# Substitutions in an antibody Fv modelled against ribonuclease P protein

The target is the ribonuclease P protein component from Chloroflexota.

Target sequence: MERKKRLNRTTDIQRVRQKGKSFPHPLLVLIVLSGEDQPECQIGVIATKSIGGAVERNRAKRLIRVSVDEVINTIRPDVKALIIARKPIVQADVSEVSAALHLMIHKAKICI

Starting Fv, numbered sequentially along each chain: VH: QVQLVQSGAEVKKPGSSVKVSCKASGGSANVHGISWVRQAPGQGLEWMGWIDSLIDETNYAQKFQGRVIITADESSNTAYMELNSLKSEDTAVYYCAKPPSASDDKGGEGLRGAFDIWGQGTMVTVSS VL: DIVLTQTPLSLPVSLGDQASISCRSSQSLVDKFGDTLLHWYLQKPGQSPKLLIYKVSNRLSGVPDRFSGSGSGTDFTLKISRVEAEDLGVYFCSQPLEPRAVTFGAGTKLELK

Computed backbone of the complex, before any changes:
Amino acid sequence: MERKKRLNRTTDIQRVRQKGKSFPHPLLVLIVLSGEDQPECQIGVIATKSIGGAVERNRAKRLIRVSVDEVINTIRPDVKALIIARKPIVQADVSEVSAALHLMIHKAKICI
Amino acid sequence: QVQLVQSGAEVKKPGSSVKVSCKASGGSANVHGISWVRQAPGQGLEWMGWIDSLIDETNYAQKFQGRVIITADESSNTAYMELNSLKSEDTAVYYCAKPPSASDDKGGEGLRGAFDIWGQGTMVTVSS
Amino acid sequence: DIVLTQTPLSLPVSLGDQASISCRSSQSLVDKFGDTLLHWYLQKPGQSPKLLIYKVSNRLSGVPDRFSGSGSGTDFTLKISRVEAEDLGVYFCSQPLEPRAVTFGAGTKLELK
Repeated sequence: MERKKRLNRTTDIQRVRQKGKSFPHPLLVLIVLSGEDQPECQIGVIATKSIGGAVERNRAKRLIRVSVDEVINTIRPDVKALIIARKPIVQADVSEVSAALHLMIHKAKICI
Repeated sequence: QVQLVQSGAEVKKPGSSVKVSCKASGGSANVHGISWVRQAPGQGLEWMGWIDSLIDETNYAQKFQGRVIITADESSNTAYMELNSLKSEDTAVYYCAKPPSASDDKGGEGLRGAFDIWGQGTMVTVSS
Repeated sequence: DIVLTQTPLSLPVSLGDQASISCRSSQSLVDKFGDTLLHWYLQKPGQSPKLLIYKVSNRLSGVPDRFSGSGSGTDFTLKISRVEAEDLGVYFCSQPLEPRAVTFGAGTKLELK
């Protein structure tokens, strides 16, 4: 995932968590804040200890980031989003995570 | 379309503990961002605490710190509130509640403490 | 903790009356992102509370337009332009400004004369 498209400022993450629209799926949650004045979309990926140890968290982040890379150019530039892993993702493969992300992006209506 | 269904009424003795369950069902139901609010008979609403197992956050009102334990089980979509060292003053209806869902136009804002979805309430009576 | 003071505690009305309920906060309810976090709930007898208005003045979907919220700073008002029987119950204001310290007003009982 390109560095310029990463949501990594603490205050931006907090604002998206507190003000964004939440789109839950069994494998992940997509939280979206639209109408942002920025040149490119910003996407953050979170995996907490609730899903497992460091190995499980790192794998979950990789699966999500690979899935984001497939669709990131279709996301409107005015979007800040967070993708938060849920525990069932530990048992999922990349195709299942990719399908989950496509579904949530469609429901959130954030495509160009 | 998300619903919160709580466990049934309980009668407890002073000094004992109670654990109330709150199961989320319908749609993409989850127990992320569950608050617990109680109401003594004829009284107002009192926030007890909050849990979001998605982000590993738990927060308790200062009044209940050390007596309340709020947990969640992702696999069963169930949150729990356990209140220890019960006193007669703890006689109340205990509610679980969560913020608006993004599945409709009114939802999706992450308004912690804005409770659109409420459980039916669980009456806990503490009597000697 | 932030104290919310509601007045009156009891508001007897006739159907069709205008009703006005006040909520005063011990401190500003503006968060660090510029939103004013004051919400209104109605609890009908034997029921769970129901969210009516969020962030001072925004009606939740399905809430009739006879309900309106206003205010700023520390002073807030809920108005009902023409009270109907379904509006009877106890109204609470609430603030979640601090994530660890959500508080409610004591309630205002809207009841028939």

All structures and binding outcomes here are computed predictions, and none comes from measurement.

1. Light-chain F33L replaces a CDR-L1 phenylalanine that rests against target Q14, R15 and K19. Predicted affinity falls sharply, and the starting design remains the running best. The variant cannot be placed reliably on the target, so its contacts are unknown. Branched leucine may fit poorly where a flat ring lay along these long polar side chains.

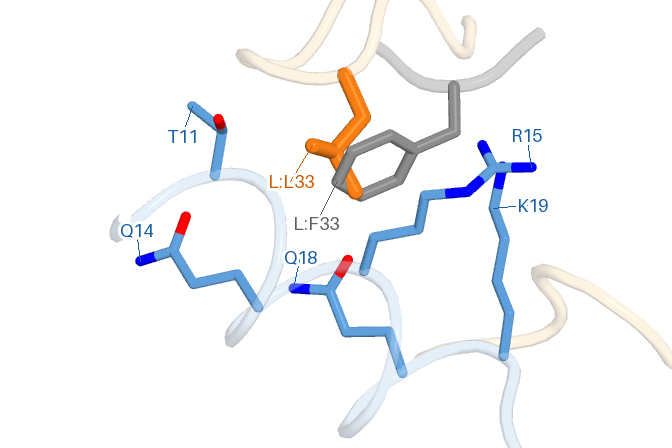
Light-chain F33L near target Q14, R15 and K19, with the old side chain in gray, the new one in orange and target residues in blue. Throughout, dashed lines are the polar contacts of just the one model drawn; some don't hold up in repeat predictions, and the text doesn't count them.

2. Light-chain D35L puts a hydrophobic side chain in place of the CDR-L1 aspartate that forms a salt bridge with target K19. The result is a large fall in predicted affinity, and the substitution is dropped. No dependable binding geometry emerges. Leucine cannot pair with the lysine's positive charge, which probably accounts for the loss.

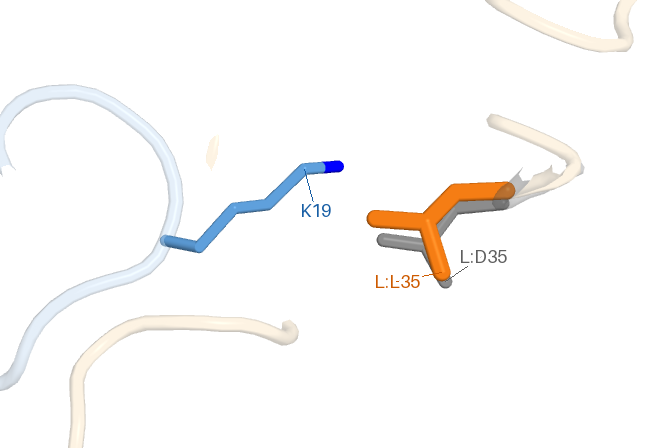
Light-chain D35L and target K19, with the variant laid onto the earlier design's pose.

3. Light-chain L37Y changes a CDR-L1 leucine that only grazes target K19. Predicted affinity rises, and this design becomes the running best. The tyrosine hydrogen-bonds to K19, and the Fv shifts on the target. Heavy-chain L54 leaves target I84 for P24 and R86, heavy-chain H32 loses contact with R86, and heavy-chain D56 loses its bond to the target S50 backbone. Tyrosine's reach and hydroxyl plausibly suit the lysine, although the rearrangement may also contribute.

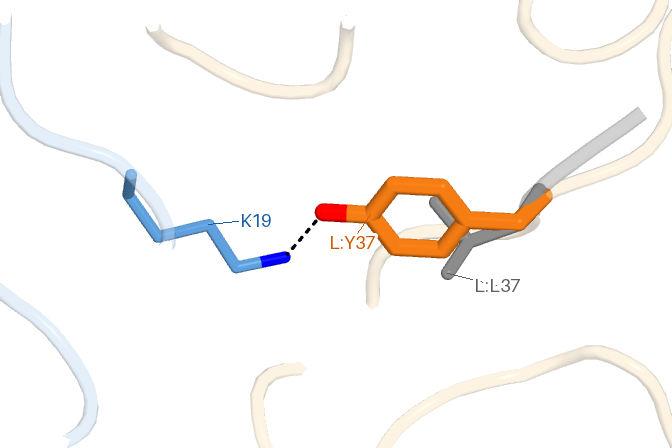
Light-chain L37Y beside target K19.

4. Heavy-chain E109Y replaces a CDR-H3 glutamate in marginal contact with target K19. Predicted affinity falls relative to design 3, so the glutamate stays. The tyrosine lies against target S22. That contact may not repay the cost of fitting a bulky ring and removing a negative charge near a basic surface.

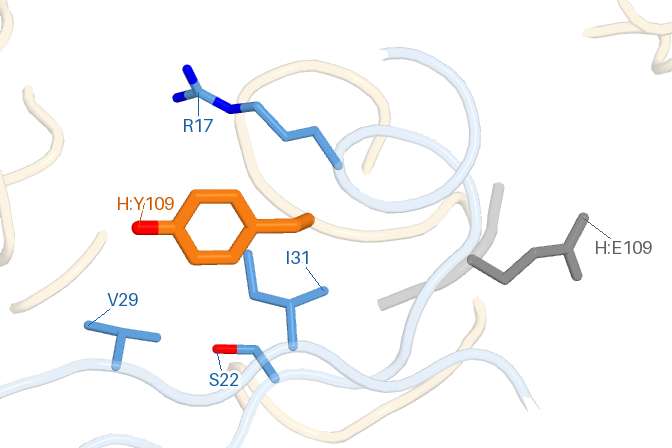
Heavy-chain E109Y with target R17, S22, V29 and I31, the old binder laid onto the new pose.

5. Light-chain D35S exchanges the aspartate paired with target K19 for a small polar residue. Predicted affinity falls steeply, leaving design 3 as the running best. The modelled complex is too uncertain to assign contacts. Since neither serine nor leucine can stand in, the position probably needs the carboxylate's charge rather than polarity or bulk alone.

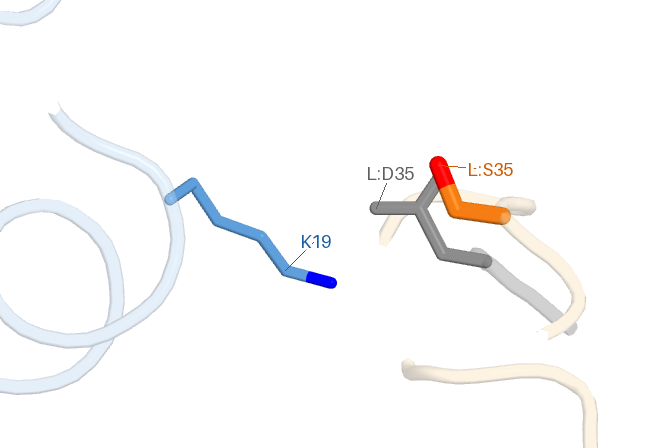
Light-chain D35S and target K19, with the variant laid onto the earlier design's pose.

6. Heavy-chain I55F/S101D alters two loops: I55 in CDR-H2 touches target I84, while S101 in CDR-H3 has no consistent target partner. With both substitutions, predicted affinity rises, and the pair is carried forward. F55 contacts target R17, I31 and I84, and D101 meets target P24. The Fv shifts, so that heavy-chain D52 forms a salt bridge with R17, heavy-chain S28 reaches P24 and heavy-chain H32 returns to target R86, while heavy-chain L54 gives up P24 and R86. The larger ring may cover the hydrophobic face of the target's strands more fully, but the gain cannot be assigned to either substitution alone.

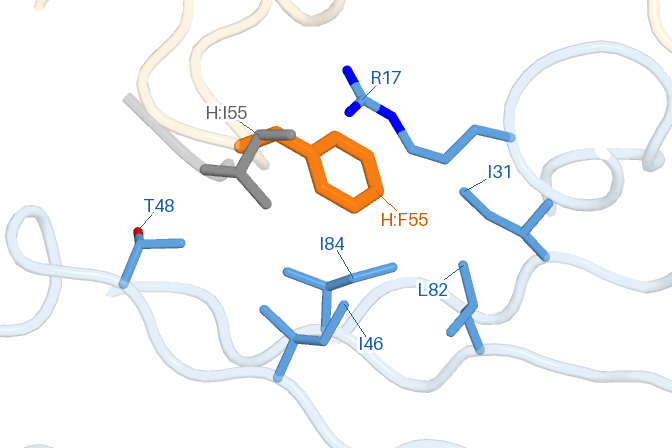
Heavy-chain I55F among target R17, I31, I46 and I84, the old binder laid onto the new pose.

7. Heavy-chain H32R replaces the CDR-H1 histidine lying against target R86. Predicted affinity falls, and design 6 remains the running best. The arginine hydrogen-bonds to target S22 instead. A likely explanation is that a compact, largely neutral ring can sit beside R86, whereas a second positive charge is pushed away.

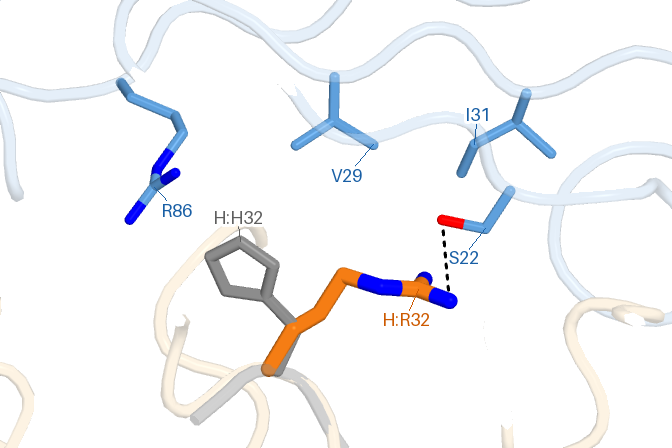
Heavy-chain H32R with target S22, V29, I31 and R86.

8. Light-chain F33Q substitutes an amide for the ring that now touches target R15 and K19. Predicted affinity is essentially unchanged, and phenylalanine is retained. Glutamine keeps both contacts, so an aromatic ring is not required in this setting. Its flexible chain and flat end may follow the surface better than leucine does, though leucine was tried only in the starting design.

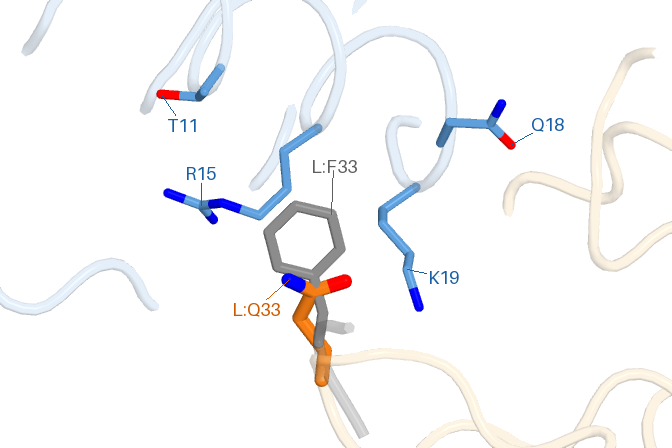
Light-chain F33Q near target R15, Q18 and K19.

9. Heavy-chain R112K swaps one basic residue for another at a CDR-H3 position touching target Q18. Predicted affinity holds about level, and the running best keeps arginine. The lysine sits near the positive charge of target R17 at no evident cost, suggesting that either long basic side chain serves here.

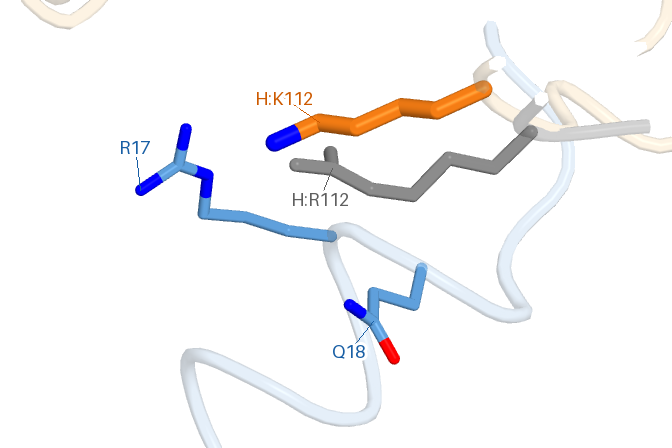
Heavy-chain R112K beside target R17 and Q18.

10. Heavy-chain R112D shortens the same Q18-contacting side chain and reverses its charge. A fall in predicted affinity follows, and the substitution is set aside. Aspartate still touches target Q18 but gains no salt bridge with target R17. The contacts do not explain the loss, which may reflect a role for length or positive charge in shaping the loop.

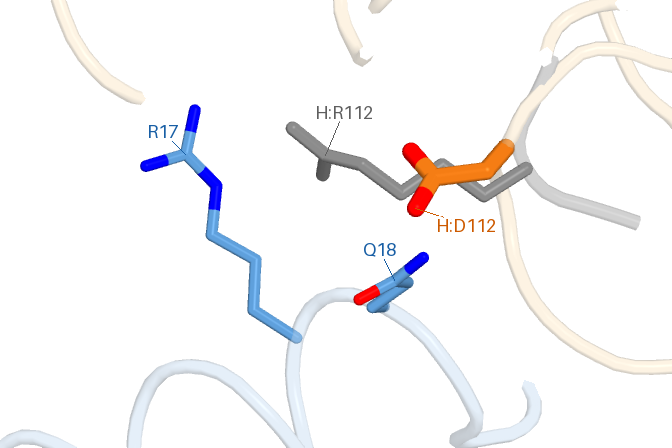
Heavy-chain R112D beside target R17 and Q18.

11. Heavy-chain G33Y adds a large side chain at a CDR-H1 glycine with no persistent target contact. Predicted affinity rises, making this design the running best. The tyrosine makes no lasting contact with the target either. Elsewhere, light-chain E98 comes against target Q18, while heavy-chain S28 and F55 lose contact with target P24 and I31, respectively. The benefit seems indirect, perhaps through stiffening or supporting the loops, and the contacts do not establish its cause.

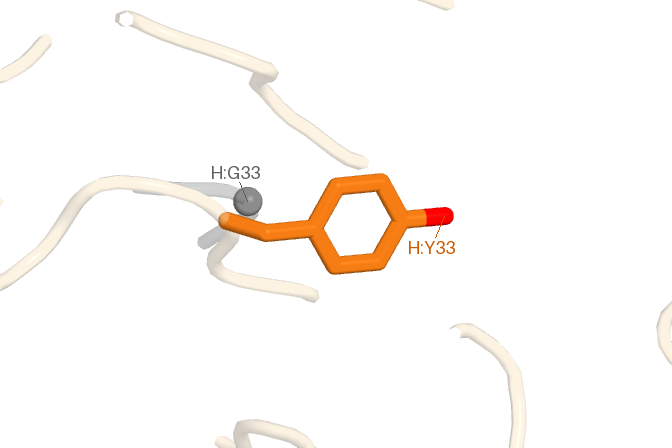
Heavy-chain G33Y, with no target residue close enough to be drawn.

12. Heavy-chain R112Y places an aromatic residue where the arginine now lies close to the like charge of target R17. Compared with design 11, predicted affinity falls, and arginine stays. The tyrosine rests on target Q18, while light-chain E98 loses both its hydrogen bond and its packing with that residue. The ring may displace a better partner. Together with the lysine and aspartate results, this suggests a preference for a long basic side chain despite the nearby R17.

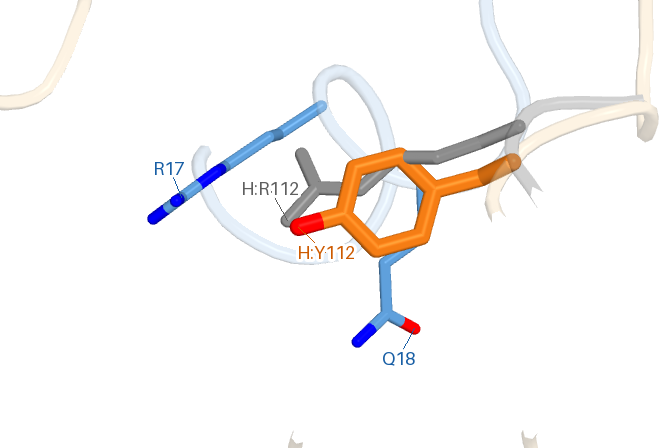
Heavy-chain R112Y beside target R17 and Q18.

13. Heavy-chain D101N neutralizes the CDR-H3 aspartate that touches target P24. There is little change in predicted affinity, and the running best stands. Asparagine has no stable target partner, and heavy-chain D56 and A102 lose hydrogen bonds to the backbone at target S50 and S22. In exchange, heavy-chain R112 forms a backbone hydrogen bond with target Q18, and light-chain Y37 settles against target K19. These changes may offset each other, and the charge at this position appears dispensable.

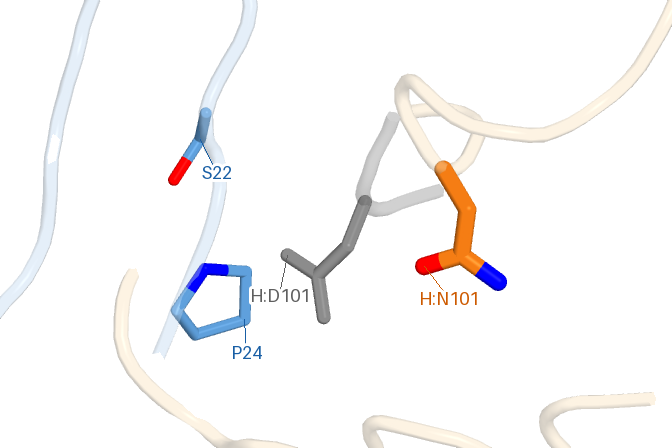
Heavy-chain D101N near target S22 and P24.

14. Light-chain D31F replaces the other CDR-L1 aspartate that forms a salt bridge with target K19. Predicted affinity stays about the same, and the substitution is not adopted. The phenylalanine lies against target Q18, and light-chain Y37 loses its hydrogen bond to K19. Light-chain K32 and F33 gain contacts with target Q14, and heavy-chain F55 regains target I31. The added contacts may compensate for the bonds lost at K19.

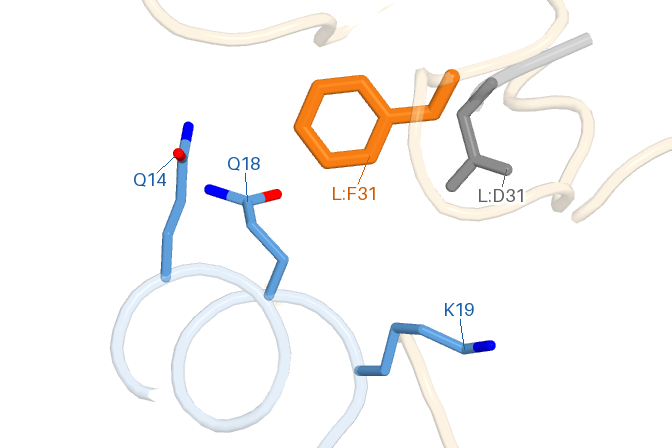
Light-chain D31F with target Q14, Q18 and K19.

The best overall is design 11, which carries heavy-chain G33Y/I55F/S101D and light-chain L37Y. Its predicted affinity is far above that of the starting design, and its interface is modelled with confidence.

Final sequence: VH: QVQLVQSGAEVKKPGSSVKVSCKASGGSANVHYISWVRQAPGQGLEWMGWIDSLFDETNYAQKFQGRVIITADESSNTAYMELNSLKSEDTAVYYCAKPPDASDDKGGEGLRGAFDIWGQGTMVTVSS VL: DIVLTQTPLSLPVSLGDQASISCRSSQSLVDKFGDTYLHWYLQKPGQSPKLLIYKVSNRLSGVPDRFSGSGSGTDFTLKISRVEAEDLGVYFCSQPLEPRAVTFGAGTKLELK

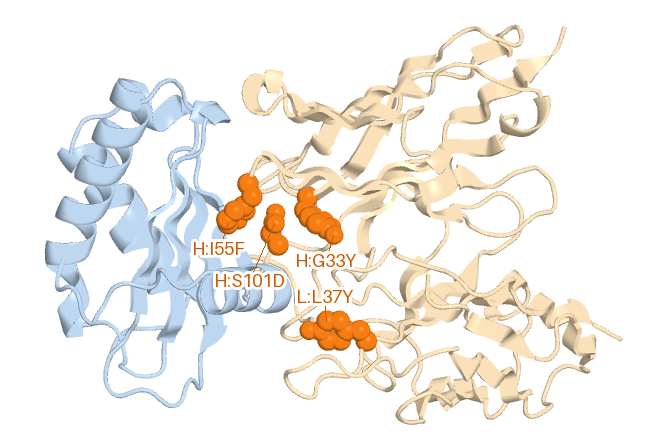
The final complex, with the target in pale blue, the binder in pale orange and side chains that differ from the start as orange spheres.

The predictions favor a binder that meets this target's basic residues with acidic side chains. At target K19, light-chain D35 appears to matter most, light-chain D31 adds a more replaceable salt bridge, and tyrosine is preferred to leucine at light-chain 37. Heavy-chain D52 and E57 pair with target R17, while heavy-chain E74, in the framework, joins the compact ring of heavy-chain H32 at target R86. Light-chain E98 hydrogen-bonds to target Q18.

On the target's strands, the favored design uses hydrophobic side chains: heavy-chain L54 and F55 cover target V29, I46 and I84, and heavy-chain A102 lies against target K21 and F23. Nearby, heavy-chain D56 bonds to target T48 and S50. The predictions also favor tyrosine over glycine at heavy-chain 33, arginine or lysine at heavy-chain 112, and phenylalanine or glutamine at light-chain 33.

The largest predicted losses come from leucine or serine at light-chain 35 and leucine at light-chain 33. In the heavy chain, the predictions argue against arginine at 32, tyrosine at 109, and aspartate or tyrosine at 112.